The target is the bacteriophage CI repressor from Betaproteobacteria.

Target sequence: MRNMPYANFKVSTADLIFAISTKPESELAEILGTNPRQINKWQTGLEPIPRSIYLLARFYVNGIVPFGEWKDWTLAEQSIIPPHGNKKACARMEEVLFIDHYRKDRMLCNSQYTLIESLIKQRNFYKNQCGLEAKYGLMLATVFREKDPPTPMTQSY

Starting binder: SAHFARKLQSYLDRIEADPDLPPAEARQLARDIAELVDRYPGSREPDMRRVRAEAERLMRKFA

Here is the predicted structure of the unmutated complex.
């Protein structure tokens, strides 16, 4: 029974597996600058995986940035993907190239929202004023109706 | 993706067969492998789905 991949630095076994097991040994050996027999030794736990190899594999095999403010972001074929990412937060390369258009659209959207809020406040003000005028008009109609002369005919009401 | 699925299955077989691996560690490794499958771009391919299912079985076995 062969052991699991391991390292002499702090890292999960799953991350080690992902770094060195996603591709055939000959392809990994070319990317990592070694030979397929060495890849097999790391995959089977016969030798510890050096930190340098882990970081190289993480970046060049899987596209996961190992440094800077972009640490743990993934550079996929046509997109950038944030760590622990909501898939809605990933960006396609074409979207990055057009970021200025998205910024302008957001500024317009914010301006339209502000205008809508102002128009709602105006509508509510005039709606309230119309309600007050209807009450005043009703009071006036009541007063003038009571002062109308009575009908002189024999009609009963 | 077929290659990666075969490698993951081999690791799950080693986890199940290792008498010196504590059950809690075996369960965590199986969970980690299931999460790897979920992150992998070909996670919906049949061979990766079978690996995912096997990882879940081991999580239950070592619960």
């Amino acid at each position: 029974m062969r052991n699991m991949p391991y390292a002499n630095f702090k890292v999960s076994t799953a991350d080690l597996i992902f770094a060195i097991s996603t591709k055939p040994e000959s392809e990994l050996a070319e990317i990592l600058g070694t030979n397929p027999r060495q890849i097999n030794k790391w995959q089977t736990g016969l030798e510890p995986i050096p930190r340098s190899i882990y970081l190289l594999a993480r970046f060049y095999v899987n596209g996961i940035v190992p440094f800077g403010e972009w640490k743990d972001w993934t550079l996929a074929e046509q997109s950038i993907i944030p760590p622990h990412g909501n898939k809605k937060a990933c960006a396609r390369m074409e979207e990055v190239l057009f970021i200025d258009h998205y910024r302008k659209d957001r500024m317009l959207c914010n301006s339209q929202y502000t205008l809508i809020e102002s128009l709602i406040k105006q509508r509510n003000f005039y709606k309230n004023q119309c309600g007050l005028e209807a009450k005043y008009g009703l009071m006036l109609a009541t007063v003038f109706r009571e002062k109308d002369p009575p009908t002189p005919m024999t009609q009963s009401y | 993706s077929a290659h990666f699925a075969r490698k993951l299955q081999s690791y799950l077989d080693r986890i199940e067969a290792d008498p010196d691996l504590p059950p809690a560690e075996a369960r965590q490794l199986a969970r980690d492998i299931a999460e790897l499958v979920d992150r992998y771009p070909g996670s919906r391919e049949p061979d990766m789905r079978r690996v995912r299912a096997e990882a879940e079985r081991l999580m239950r076995k070592f619960a």

All structures and binding outcomes described here are computational predictions, and none has been measured experimentally.

The first mutant, L8→F/Y11→D, ranked far lower than the starting binder, the initial baseline. Y11 had rested against the target's M4, P5 and I17 and hydrogen-bonded to its S21 and Q43 backbone, while L8 only grazed I17. The mutant could not be placed reliably. A short, charged aspartate probably suited that largely nonpolar patch poorly, though F8 may have contributed.

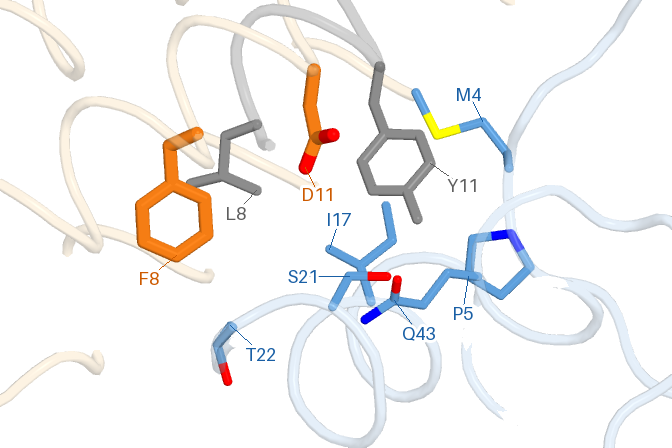
Y11→D and L8→F near target M4, P5, I17, S21 and Q43, with old side chains gray, new ones orange and target residues blue. The close-ups each come from a single predicted structure, whose polar contacts are dashed; the description keeps to bonds found in a majority of the models.

With L36→F/M48→A, predicted affinity was much lower, and no credible binding mode emerged. L36, in the binder's second helix, had lain against the target's I17 and F18; M48, in the third, had no persistent target contact. The ring may have crowded the interface, or alanine may have weakened the binder's fold.

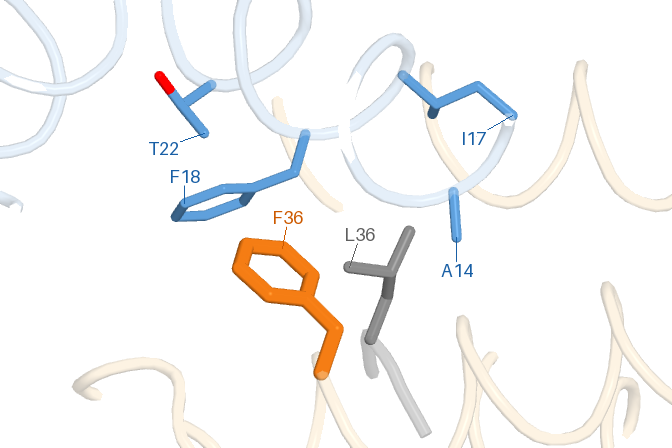
L36→F beside target A14, I17, F18 and T22.

K7→N/L8→T/R14→A left the ranking about unchanged. K7's salt bridge to target E25 and hydrogen bond to Q43 gave way to an N7 bond with the target's S21 backbone. The binder's A14 lost the arginine's bond to the target's N3 backbone, and T8 still skimmed I17. New contacts from N7 and Y11 to target S21 may have offset the losses.

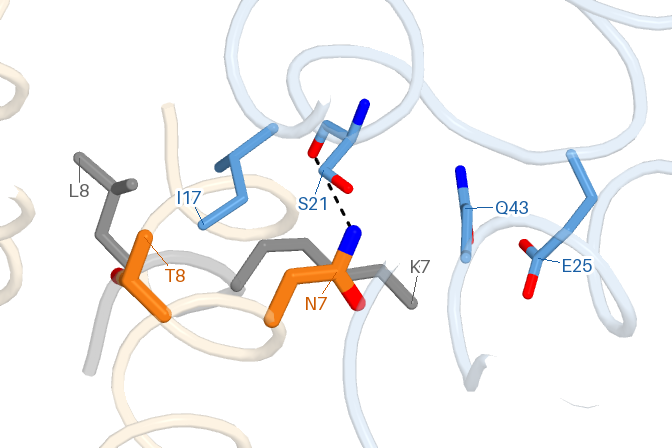
K7→N and L8→T with target I17, S21, E25 and Q43.

D18→Q/R39→K ranked higher and became the baseline. In the loop after the first helix, D18 had made no lasting target contact, whereas the longer Q18 hydrogen-bonded to the target's R2 backbone. The binder's R14 also gained a bond to the target's Q43 backbone, while K39 lost the arginine's salt bridge to target D15. The new backbone bonds plausibly outweighed that loss, but neither replacement was tried alone.

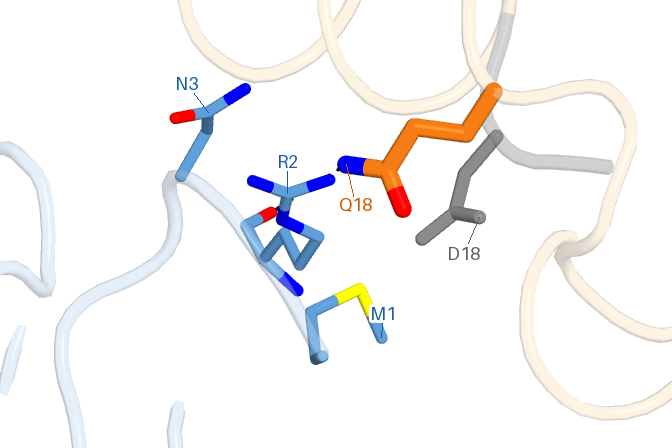
D18→Q near target M1, R2 and N3.

The modelled interface deteriorated sharply with F4→E, leaving no trustworthy placement. F4, in the first helix, had covered the target's F18, S21 and T22. This single replacement suggested that the site needed a broad, uncharged side chain and could not compensate for burying a carboxylate.

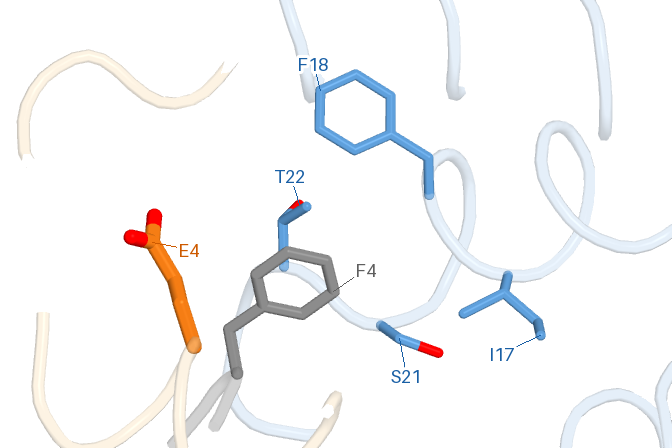
F4→E facing target I17, F18, S21 and T22.

L8→F/Y11→Q/L36→F ranked far worse, and its position on the target was uncertain. Glutamine could still form hydrogen bonds but lacked Y11's ring for covering target M4, P5 and I17. Both new phenylalanines also added bulk near I17, so the cause could not be assigned to one replacement.

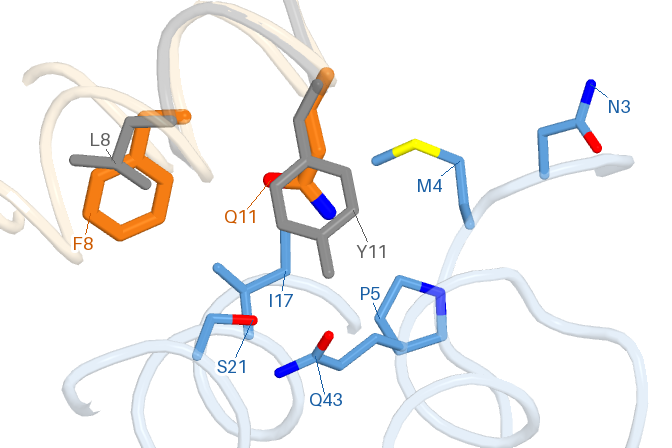
Y11→Q and L8→F, overlaid on the earlier design's pose, with target M4, P5, I17, S21 and Q43.

L8→S made little difference to predicted affinity. Serine gave up leucine's faint contact with target I17, and nearby contacts were reshuffled, with the binder's Y40 reaching target T22. Position 8 apparently contributed little in this pose.

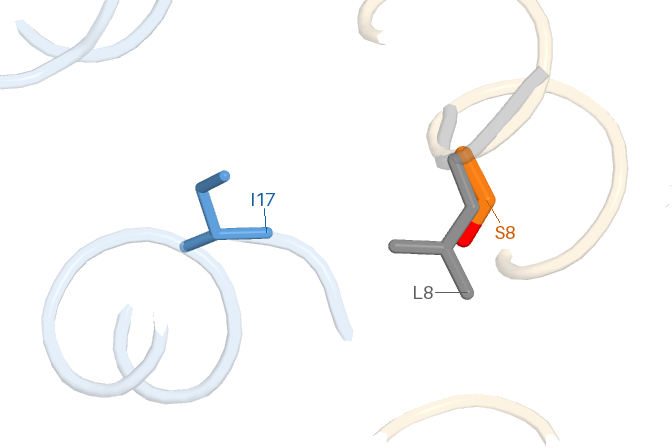
L8→S beside target I17.

For H3→S/Q18→I/E25→W, the ranking was far lower and the model settled on no dependable arrangement. H3 had leaned against the target's K23 and P24 and hydrogen-bonded to the K23 backbone, which serine was probably too short to reproduce. Isoleucine could not make Q18's side-chain bond to target R2, and tryptophan added bulk where the binder's E25 had just brushed target M1. Any of these could have mattered.

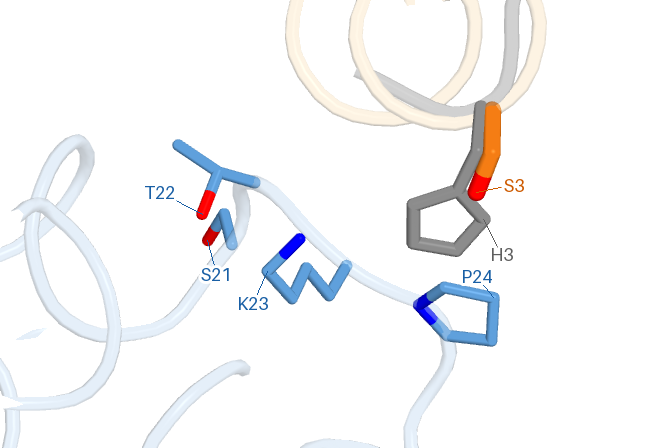
H3→S, superimposed on the earlier design's pose, near target S21, T22, K23 and P24.

R14→T ranked level with the baseline. Threonine stayed against target N3 but lost the arginine's bonds to the N3 and Q43 backbones. The binder's Y11 gained contact with target N3 and S21, perhaps in compensation.

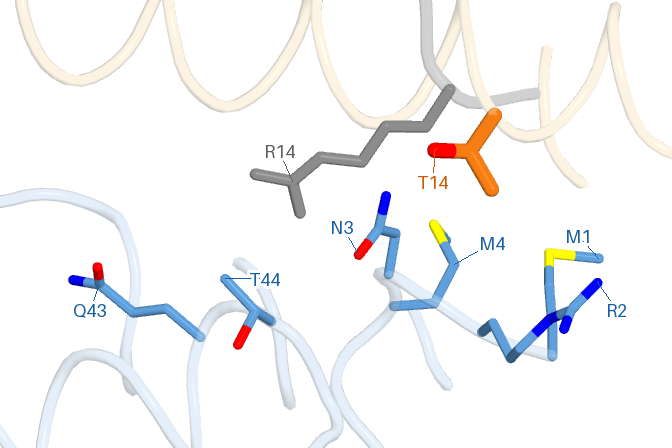
R14→T with target R2, N3, M4 and Q43.

Predicted affinity fell steeply with K7→F/R14→E, which yielded no convincing complex. Phenylalanine could not make K7's bonds to target E25 and Q43, and glutamate could not donate R14's bonds to the target backbone. Earlier mutants had tolerated losing those bonds, so the added bulk or negative charge was the likelier problem.

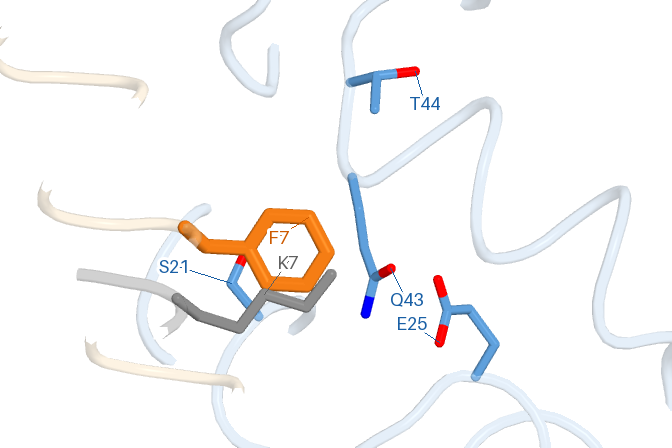
K7→F near target S21, E25, Q43 and T44.

F4→W/K7→F/D32→H also ranked far lower, without a reliable docking position. It put larger rings where F4 and K7 had met the target around S21, and another where D32 had touched target A14. Crowding was a plausible cause, though no single replacement could be blamed.

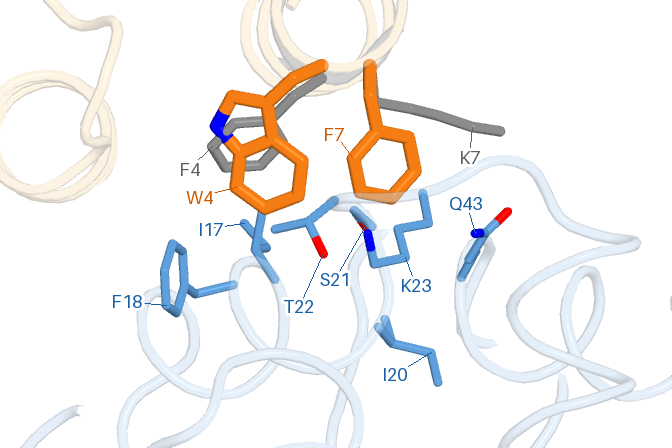
K7→F and F4→W, laid onto the earlier design's pose, with target F18, S21, T22 and Q43.

R14→K ranked worse. Lysine kept the positive charge and the contact with target N3, but not the backbone bonds to N3 and Q43. Threonine had lost the same bonds at no evident cost, so their loss alone did not explain the result; lysine brought none of the extra Y11 contacts seen with threonine.

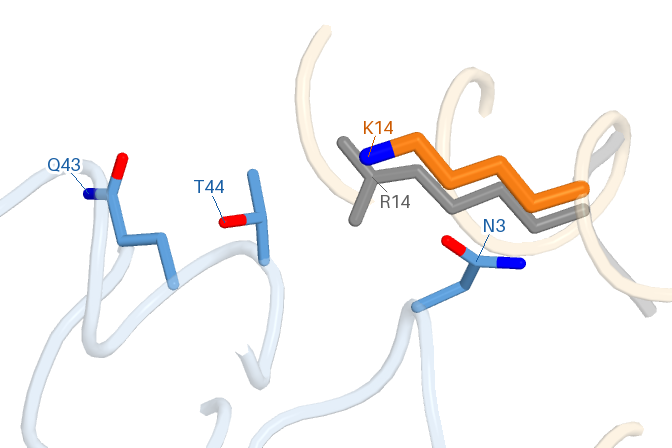
R14→K beside target N3, Q43 and T44.

With F4→Y/R14→K/Q18→D, predicted affinity stayed about the same. Y4 kept contact with target S21 and T22 but not F18, K14 again lacked the backbone bonds, and D18 lost the bond to target R2. These contacts did not explain why the mutant held level when R14→K alone had not.

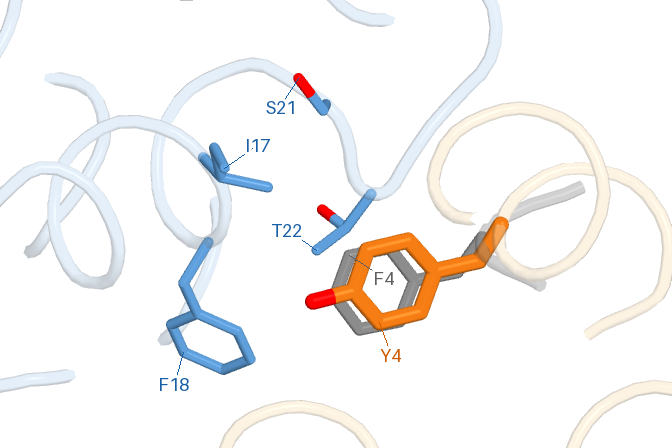
F4→Y facing target I17, F18, S21 and T22.

The modelled interface deteriorated with H3→E. Glutamate still touched target P24 but lost both the close contact with K23 and the bond to its backbone. Unlike histidine, a carboxylate has no hydrogen to donate, and its charge may have been unwelcome near the target's E25.

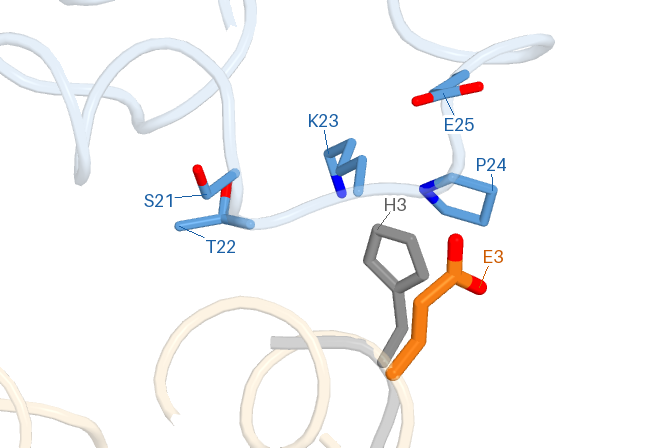
H3→E near target K23, P24 and E25.

L29→E ranked better and was carried forward as the baseline. In the second helix, L29 had touched the target's M1 and T13, whereas E29 lay against M4. The binder's I33 also reached M4, while its K39 formed a salt bridge and its Y40 a hydrogen bond with target D15. Hydrogen bonds from Y11, R14 and Q18 to target S21, Q43 and R2, respectively, were lost. The gain may therefore have come from the second helix settling differently, more than from glutamate's charge.

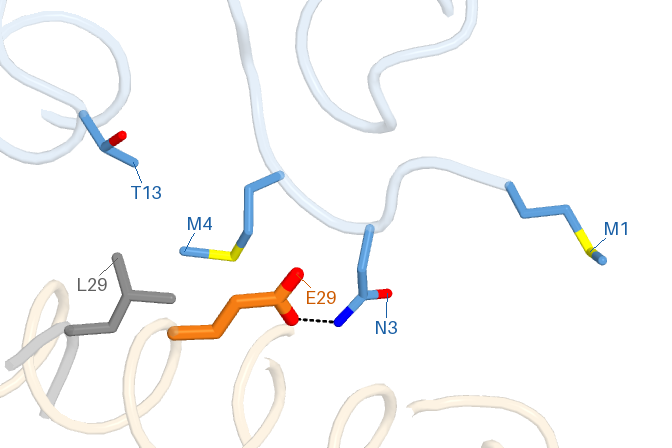
L29→E with target M1, N3, M4 and T13.

Predicted affinity was lower with H3→L. Leucine preserved the contacts with target K23 and P24 but could not bond to the K23 backbone. Glutamate had lost that bond too, which suggested that histidine's hydrogen bonding mattered beyond filling the space.

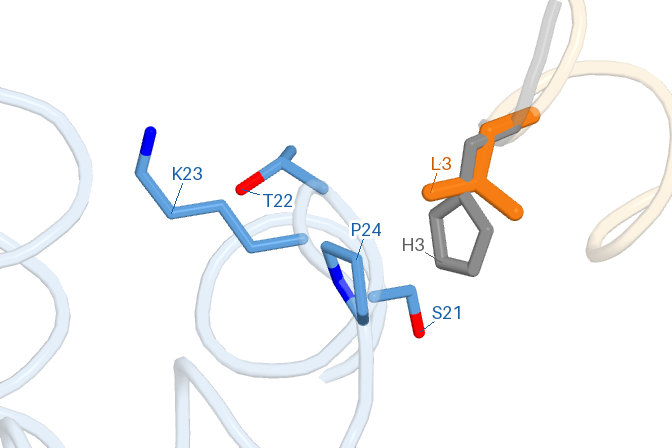
H3→L beside target T22, K23 and P24.

E29→L/L36→Q/R44→G ranked higher and replaced the baseline. The pose shifted, and the restored L29 met the target's M1, M4, T13 and A14, where glutamate had met only M4. Q36 kept leucine's contact with target A14, traded I17 for F18 and hydrogen-bonded to D15. The binder's loop position 44 had no stable target contact either way. The binder's L8 reached target F18 and Y11 regained its bond to S21, although Y11's bond to Q43 and K39's salt bridge disappeared. Broader nonpolar contact and the new amide bond may have helped, but the replacements were not separated.

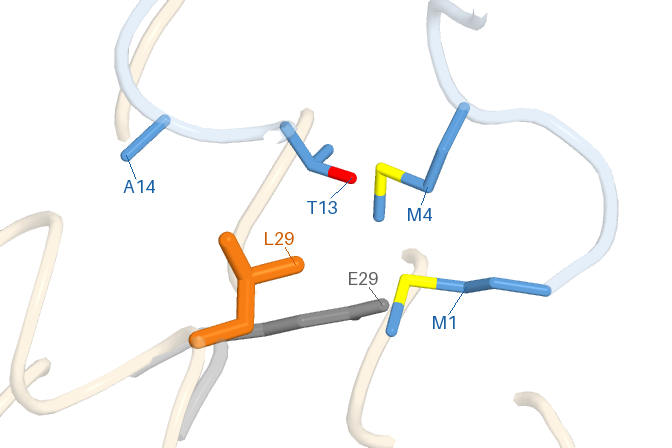
E29→L, with the old binder laid onto the new pose, near target M1, M4, T13 and A14.

This last mutant was the best overall. It carried D18→Q/L36→Q/R39→K/R44→G relative to the starting binder, ranked far higher than it, and had a confidently predicted interface.

Final binder: SAHFARKLQSYLDRIEAQPDLPPAEARQLARDIAEQVDKYPGSGEPDMRRVRAEAERLMRKFA

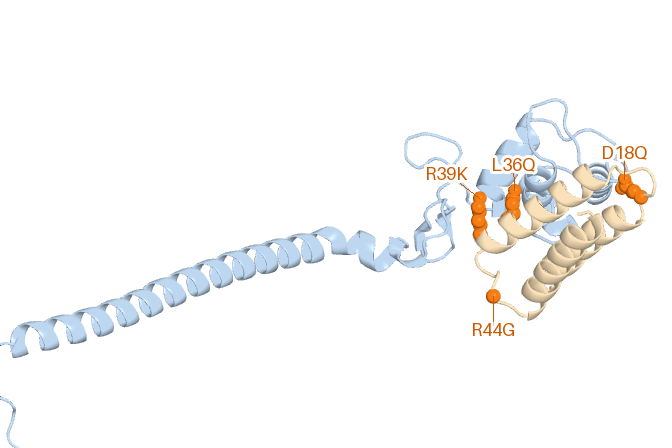
The final complex, with the target pale blue, the binder pale orange and side chains that differ from the start as orange spheres.

The predictions favored a first helix with histidine at 3, bonding to the target's K23 backbone, and phenylalanine or perhaps tyrosine at 4, covering its S21 and T22. They favored tyrosine at 11, against the target's M4, P5, I17 and S21, though that position was never changed alone. K7 and R14 supplied polar contacts, but some smaller neutral residues were tolerated there and at 8. The best model also used glutamine at 18 to reach the target's R2 backbone and at 36 to reach its D15, with leucine at 29 against M1, M4, T13 and A14; glutamate at 29 was favored while 36 was still leucine.

The clearest replacements to avoid were glutamate at 3 or 4, leucine at 3 and, on its own, lysine at 14. Phenylalanine at 7, 8 or 36 and loss of the ring at 11 appeared only in combinations that ranked far lower, so they remained suspect without being shown to be individually responsible.